An exposed tryptophan on a surface helix is the landmark of this site: a broad, greasy, aromatic patch beside a strand rich in positive charge. The target is the catalytic domain of a plant glycosyltransferase from family 61, enzymes that transfer sugars. The binder is a nanobody. None of this was measured: the structures come from a structure prediction model, and every effect on binding is read from how that model scores the interface.

Target sequence: MNVYSKKKHHTPKLVIISRKGTREIENERNVVQVSKKVGFDVEVLRPNETMPLKHIFDKLSKCDAVMGVHGAALTHFLFMRSGSLLIQIEPLGVADEAWQCFGEPALKMGIRYVNYKVDLKESSLYKKYPIAATDPNATNKKKKKGWKHTKEVYLEGQNVTLDLNRVKKVLTQAIGVLS

Starting nanobody: QVQLVESGGGLVQAGDSLRLSCAASGRITSDYLMAWFRQAPGKEREFVAAIDWGDGSTYYADSVRGRFTISKDNAKNTVNLRMNSLKSEDTAIYYCAAQESPVIVGLGRAKDIKYWGQGTQVTVSS

Backbone model:
């Protein structure tokens, strides 16, 4: 790896993977502002089908941290350097997928992993369904309703509005780990 | 500060079960992640399982998922690893680990882990 990446005084770089359609960060602009205030040099990346893979690689191989909501766009974490930090925002109802698809693979690659588990009030599901229907344990513990239910409710029917105090706390500790 | 002491290791046959325990001294808060790692001869230390002390969420390496169960006892300040259907590949020194973190699950680098126990040997013979 490039020894120049260990030079002091460069501002740590955070790439936020932005989604449109499903599992969006509804207050993305505020999350970006908090991230900058904590001390990150922030870039928002919105991968799409026409974006060259080399471009995505160039961005992610040079950043110090990546933050994004669970989903296919986050698979670009494979381009990150060992020792970098992945912050996965884990929406309600997808804990097993979040760990198996991103958490454990990140650990095997030597990537530092942060699991930002969305609170009930941070999920758009909180206002849409009774608490019992939004409880991930009710979905995980019993007779499964199958992939279709998980997809429709938790993967396609959920957005997040992150608590900025929680985001600030997580990012402050993240920047401490990266120093 | 936290001190960790493992117990329960031993020699067993393939297919057997074994239960490891890790007693923690010192204050374990809801911000801690407690974990088991293992190290086979000639290999690097690898993640086995973790439990979030605050909400009890559990995490497993693919190689042990479905066979191992991590649990905690807040009153006794202990973390346990029940290992079922043991295989010769599970032979290793098992280490209890603790990391102080607000939301971090399973740091990707063993070198980032702040507290380690001394380890307990598990040997699985065919």
């Amino acid at each position: 790896m490039n020894v120049y990446s260990k030079k002091k005084h460069h501002t740590p770089k955070l790439v936020i993977i932005s989604r449109k359609g499903t599992r969006e960060i509804e207050n993305e602009r505020n999350v970006v502002q908090v991230s900058k205030k904590v001390g990150f040099d922030v870039e928002v990346l919105r991968p799409n089908e026409t974006m060259p893979l080399k471009h995505i690689f160039d961005k992610l191989s040079k950043c110090d941290a990546v933050m994004g909501v669970h989903g296919a766009a986050l698979t670009h974490f494979l381009f990150m350097r060992s020792g970098s930090l992945l912050i996965q925002i884990e929406p309600l109802g997808v804990a097993d997928e979040a760990w198996q698809c991103f958490g454990e693979p990140a650990l095997k690659m030597g990537i530092r992993y942060v699991n930002y588990k969305v609170d009930l009030k941070e999920s758009s599901l909180y206002k849409k369904y009774p608490i019992a229907a939004t409880d991930p344990n009710a979905t995980n513990k019993k007779k499964k309703k199958g992939w279709k239910h998980t997809k429709e409710v938790y993967l396609e029917g959920q957005n997040v509005t992150l608590d900025l105090n929680r985001v600030k706390k997580v990012l402050t500790q993240a920047i401490g780990v990266l120093s | 500060q936290v001190q960790l002491v493992e117990s329960g290791g031993g020699l067993v046959q393939a297919g057997d079960s074994l239960r490891l325990s890790c007693a923690a001294s010192g204050r374990i808060t809801s911000d801690y992640l407690m974990a088991w790692f293992r190290q086979a001869p000639g290999k690097e230390r690898e993640f086995v399982a973790a439990i979030d002390w605050g909400d009890g969420s559990t995490y497993y390496a693919d190689s042990v998922r479905g066979r191992f169960t991590i649990s905690k006892d807040n009153a006794k300040n202990t973390v346990n690893l029940r290992m079922n259907s043991l295989k010769s590949e599970d032979t290793a020194i098992y280490y209890c680990a603790a990391q102080e973190s607000p939301v971090i699950v399973g740091l990707g680098r063993a070198k980032d882990i702040k507290y380690w126990g001394q380890g307990t040997q598990v040997t699985v013979s065919s």

Numbering simply runs along each chain, so it will not match antibody schemes. The landmark is target Trp99, and the nanobody's Phe47 and Tyr59 lie against it. In CDR2, Asp52 and Asp55 form salt bridges with target Lys117, while Ser57 and Tyr59 hydrogen-bond to it. Framework Arg65 pairs with target Glu104. CDR3 covers target Tyr113 and Val114, and its Asp112 forms a salt bridge with target Arg112. Each trial starts from the best design so far, and its replacements are kept only if the new design outranks it.

What happens when two neighbors in CDR2 change together, Ser57Trp and Tyr59Lys?

Result: the pair is predicted to be severely damaging, and the model finds no dependable placement for either new side chain. Ser57 and Tyr59 both hydrogen-bond to target Lys117, and Tyr59 also covers target Trp99. A likely factor is charge, since Lys59 would bring a second positive group towards Lys117.

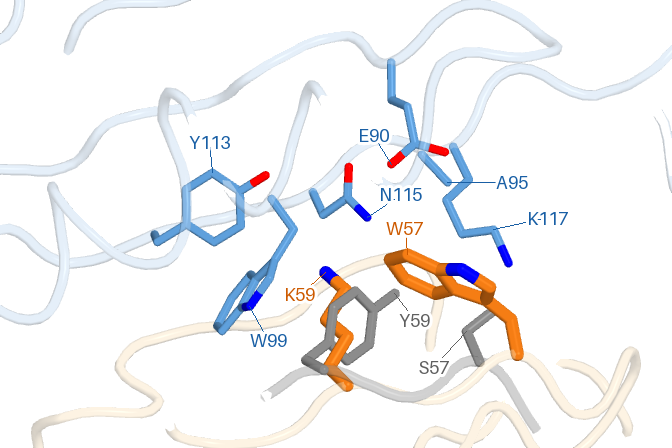
Ser57Trp and Tyr59Lys, old side chains gray and new ones orange, near target Trp99, Asn115 and Lys117 in blue. In every panel, a dashed line is a polar contact in that particular model; some don't hold up in repeat predictions, and the text doesn't count them.

Can CDR3 take a larger residue and a shorter one side by side, Gly108Val and Arg109Ser?

Result: this combination, too, is predicted to be strongly damaging, with no reliable pose. Gly108 only grazes target Leu107, Gly110 and Ile111, whereas Arg109 rests on target Gly83, uncomfortably near the like-charged Arg112. Perhaps valine is too bulky for the glycine's place, but the trial cannot separate the two replacements.

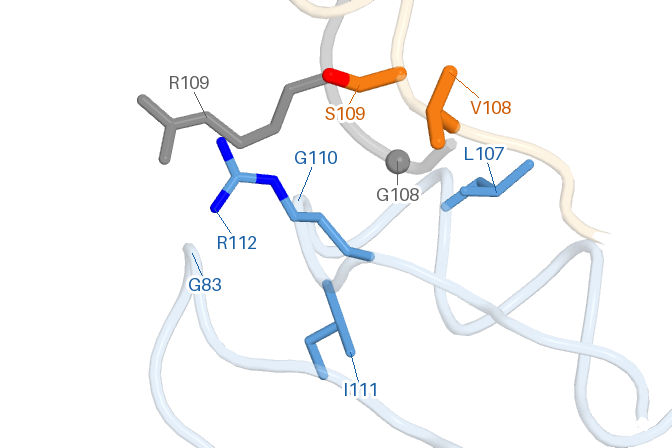
Gly108Val and Arg109Ser beside target Gly83, Leu107, Gly110, Ile111 and Arg112.

Does CDR2 need its acid and its aromatic ring, or will Asp55Gln with Tyr59Leu do?

Result: a large loss is predicted; these replacements are damaging, and the modelled interface is no longer trustworthy. Asp55 had a salt bridge with target Lys117, and Tyr59 had both a hydrogen bond to that lysine and contact with target Trp99. Neutral glutamine cannot form the salt bridge, and leucine cannot form the side-chain hydrogen bond, which plausibly accounts for the drop.

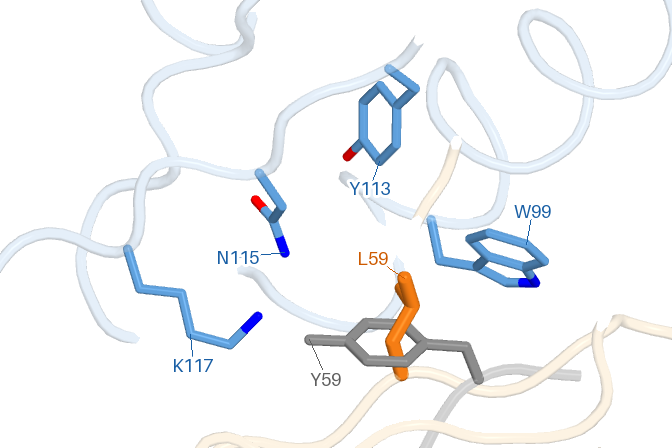
Tyr59Leu near target Trp99, Tyr113, Asn115 and Lys117.

Can the negative charge in CDR3 move, with Arg109Asp and Asp112Ile made together?

Result: the swap is predicted to be plainly damaging. Asp109 does gain a salt bridge with target Arg112, but Ile112 now just brushes that arginine, so one charge pair replaces another. Arg109's contact with target Gly83 goes, as does Pro102's with target Gln173. Other CDR3 residues gain contacts, so the list alone does not fully explain the decline.

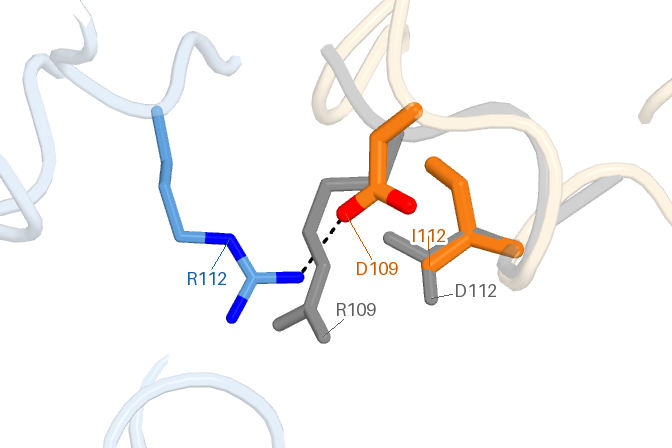
Arg109Asp and Asp112Ile around target Arg112, with the old binder laid onto the new pose.

How do Pro102Ser and Val103Ile, at the tip of CDR3, affect the fit?

Result: they are predicted to be tolerated, leaving the ranking about level, so neither is kept. Ser102 has only a light touch on target Gln173, where Pro102 sat firmly. Ile103 keeps Val103's contact with target Val114 and adds Gln173. The larger isoleucine may offset what the small serine gives up.

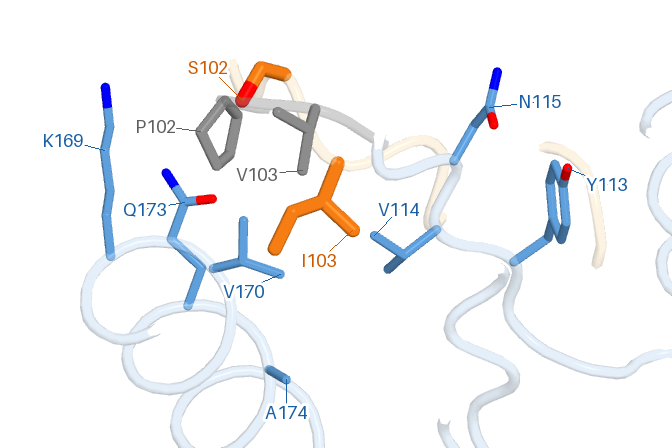
Pro102Ser and Val103Ile near target Val114, Val170 and Gln173.

What if CDR2 receives Ser57Asn while CDR3 receives Gly108Val?

Result: the double replacement is predicted to be highly damaging, and no convincing pose emerges. Ser57 loses its modelled hydrogen bond to target Lys117, although asparagine is also polar. Its greater size may matter, as may valine's at position 108, but neither effect is isolated.

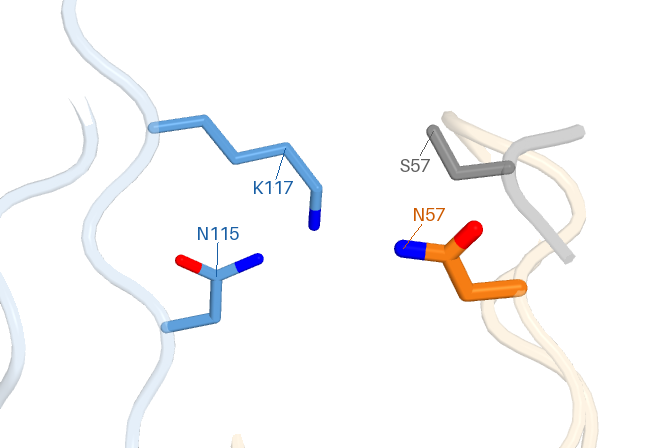
Ser57Asn near target Asn115 and Lys117.

Could two larger hydrophobic residues, Val103Ile and Val105Phe, suit the tip of CDR3?

Result: yes, they are predicted to be clearly advantageous, and both carry forward in the new best design so far. Val105 had scarcely met target Tyr113; Phe105 lies against target Val114, Gln173 and Val177. Ile103 shifts to light contact with Lys169, Val170 and Gln173. The broad phenyl ring probably buries more of this greasy surface.

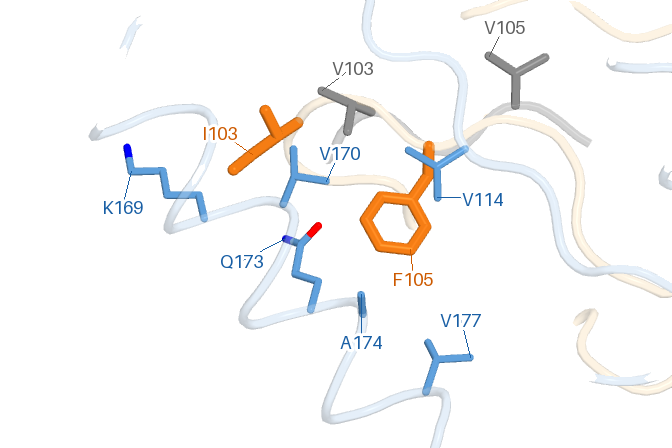
Val103Ile and Val105Phe near target Val114, Val170, Gln173 and Val177, with the old binder laid onto the new pose.

Does a hydroxyl on the new ring help, alongside another aromatic, in Phe105Tyr and Asp112Tyr?

Result: the two together are predicted to be severely damaging, with no pose worth trusting. Phe105 had lain against target Val114, Gln173 and Val177, and Asp112 had bridged to target Arg112. Tyrosine carries no acid for that arginine, which is a probable part of the loss.

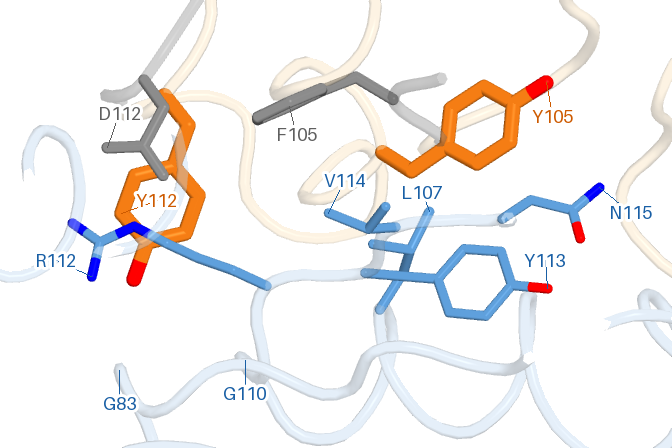
Phe105Tyr and Asp112Tyr near target Arg112, Tyr113 and Val114, with the variant laid onto the earlier pose.

Would Gly108Asn and Arg109Lys, the second keeping its positive charge, sit well in CDR3?

Result: this pairing is predicted to be damaging. Arg109 had covered target Gly83, Gly110 and Arg112; Lys109 merely skims Arg112. Asn108 offers little more than light contact with Gly110. Binder Lys111 also comes near the like-charged Arg112, so repulsion may contribute, even though Asp52 regains its salt bridge with Lys117.

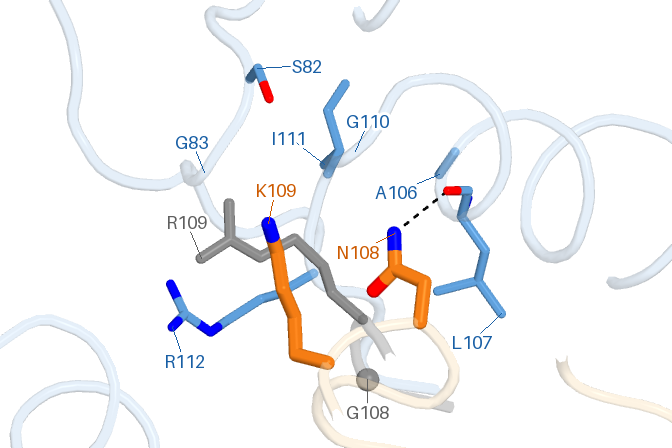
Gly108Asn and Arg109Lys near target Gly83, Gly110 and Arg112.

Are smaller hydrophobic side chains enough at the CDR3 tip, as in Ile103Val and Phe105Leu?

Result: the replacements are predicted to be damaging by a plain margin. Val103 returns to target Val114, but Leu105 has only slight contact with target Tyr113, giving up Phe105's hold on Val114, Gln173 and Val177. Leucine's lack of a broad aromatic face is a reasonable explanation.

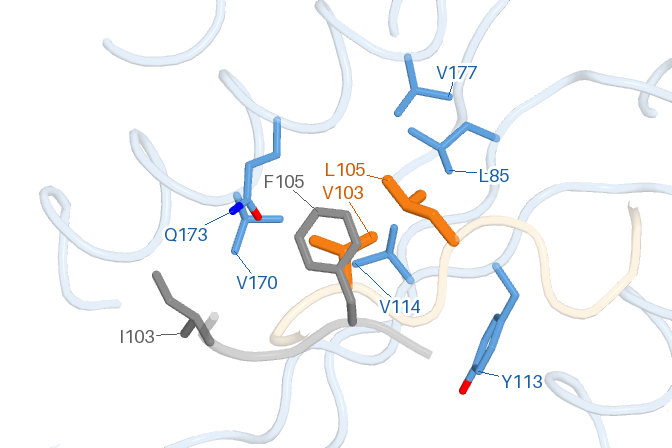
Ile103Val and Phe105Leu near target Tyr113, Val114, Gln173 and Val177, with the old binder laid onto the new pose.

What do Asp52Ala in CDR2 and Gly106Pro in CDR3 do?

Result: they are predicted to be damaging as a pair. Asp52 was only lightly touching target Lys117 in this pose, and Ala52 has no lasting contact; Ser57's hydrogen bond to the same lysine disappears too. Position 106 meets nothing steadily before or after. Removing a negative charge near Lys117 is the simplest suspect.

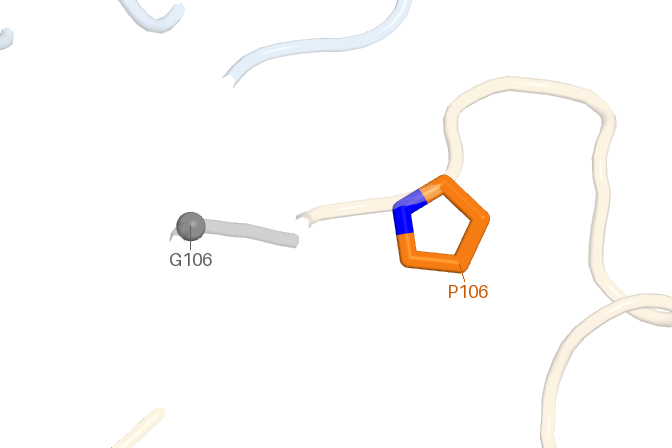
Gly106Pro in CDR3, with the old binder laid onto the new pose and no target residue near enough to draw.

How does the interface respond to Ser57Trp in CDR2 with Phe105Tyr in CDR3?

Result: the response is predicted to be heavily damaging. Trp57 moves onto target Ala95 and gives up the hydrogen bond to Lys117. Tyr105 keeps target Val177 but loses Val114 and Gln173. Tryptophan's bulk may displace the small polar contact, while tyrosine's added polarity may suit the greasy patch less.

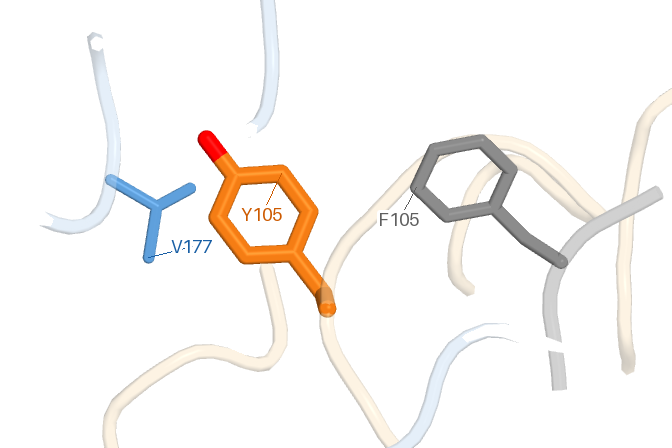
Phe105Tyr near target Val177, with the old binder laid onto the new pose.

Can CDR3 use two more aromatic residues, Ile104Trp and Arg109Tyr?

Result: the pair is predicted to be distinctly advantageous, and the best design so far now includes both. Ile104 had little contact with target Val114 and Asn115; Trp104 reaches target Trp99 and Tyr113, with a backbone-to-backbone hydrogen bond to Tyr113. Tyr109 hydrogen-bonds to the backbone of Gly83 and still covers Arg112. Aromatic contact, and the loss of a like charge near Arg112, probably help.

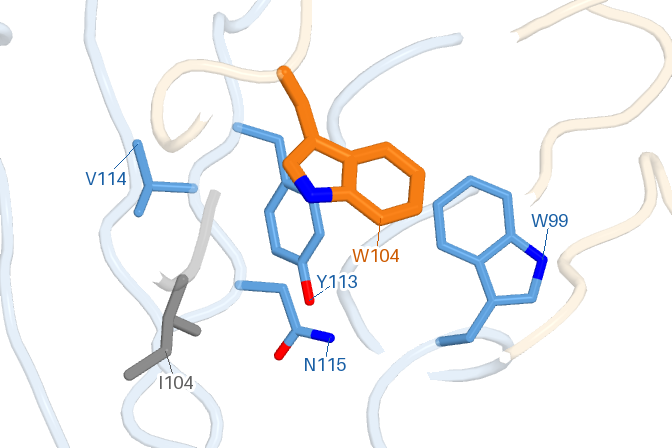
Ile104Trp near target Trp99, Tyr113, Val114 and Asn115, with the old binder laid onto the new pose.

What do Gln99Trp, at the start of CDR3, and Leu107Phe, further along, bring?

Result: another clear gain is predicted; together they are advantageous and join the best design so far. Phe107 rests on target Lys108 and makes a backbone-to-backbone hydrogen bond with target Leu107, both of which binder Leu107 only grazed. Trp99 in the binder, like Gln99, has no steady target contact, so any contribution from it goes unexplained. Phenylalanine's larger surface may favor the contact with Lys108.

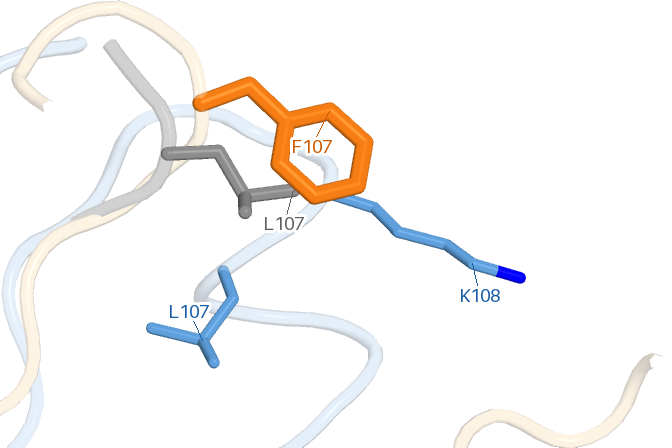
Leu107Phe in the binder near target Leu107 and Lys108.

Do the aromatic rings matter at these positions, or will Trp104Ile and Phe107Ile serve?

Result: the two isoleucines are predicted to be damaging. Ile104 keeps target Leu107 and Tyr113 but loses Trp99, and Ile107 has no steady contact at all. Asp52's salt bridge with Lys117 also vanishes. Isoleucine offers less surface than either ring, a likely reason for the fall.

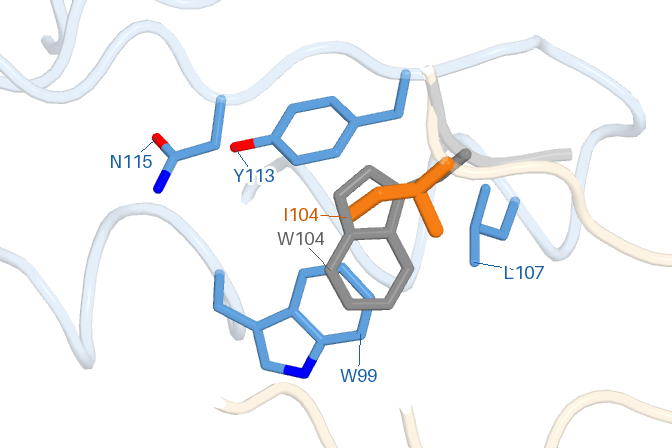
Trp104Ile near target Trp99, Leu107, Tyr113 and Asn115.

What follows from a polar residue at the tip and a longer acid at the far end of CDR3, Ile103Asn and Asp112Glu?

Result: the combination is predicted to be profoundly damaging, and the whole pose shifts. Ile103 had lain against target Val114, Gln173 and Val177; Asn103 instead pairs backbone to backbone with target Asn115. Trp104 leaves Trp99 and Leu107. Glu112 retains the salt bridge with Arg112, so polar asparagine in a greasy spot is the likelier culprit.

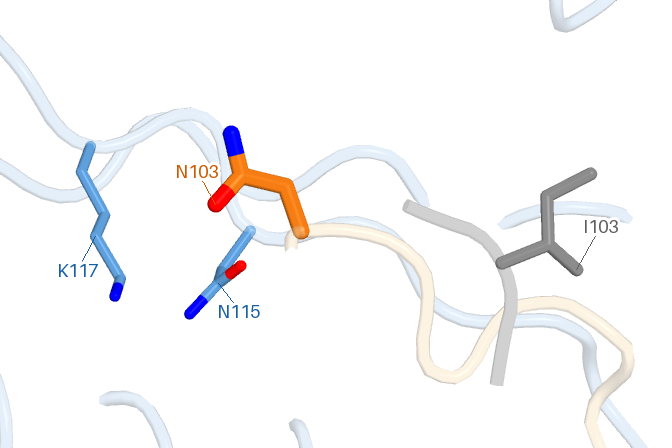
Ile103Asn near target Asn115 and Lys117, with the old binder laid onto the new pose.

The overall best design therefore carries Val103Ile, Val105Phe, Ile104Trp, Arg109Tyr, Gln99Trp and Leu107Phe, and is predicted to be far better than the start, with a confident modelled interface.

Final nanobody: QVQLVESGGGLVQAGDSLRLSCAASGRITSDYLMAWFRQAPGKEREFVAAIDWGDGSTYYADSVRGRFTISKDNAKNTVNLRMNSLKSEDTAIYYCAAWESPIWFGFGYAKDIKYWGQGTQVTVSS

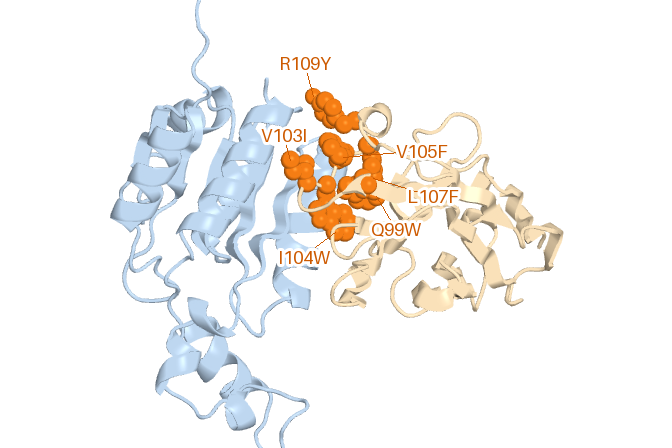
The whole final complex, target pale blue and binder pale orange, with the side chains that differ from the start as orange spheres.

What does this target want from a binder? The predictions favor a CDR2 that surrounds target Lys117 with acids and hydroxyls: Asp52, Asp55, Ser57 and Tyr59, with Tyr59 also covering Trp99. Every replacement tried at these positions ranked lower, though always alongside a second one.

In CDR3, they favor hydrophobic bulk. Ile103 meets Val114, Gln173 and Val177 in the final model, Trp104 covers Trp99, Leu107 and Tyr113, and Phe107 rests on Lys108. Phe105 ends up against Arg112 instead of the greasy patch it first met; leucine or tyrosine there came with losses. At 109, tyrosine fared best, while serine, aspartate and lysine all appeared in weaker designs. Asp112 is worth keeping for Arg112: isoleucine and tyrosine gave up its salt bridge, and glutamate kept it in a design that failed for reasons not isolated.

What to avoid, on these predictions, is extra positive charge near Lys117 or Arg112, a polar side chain at 103, and bulk at 57. Larger residues at Gly108 also look risky, though that position was never tested alone.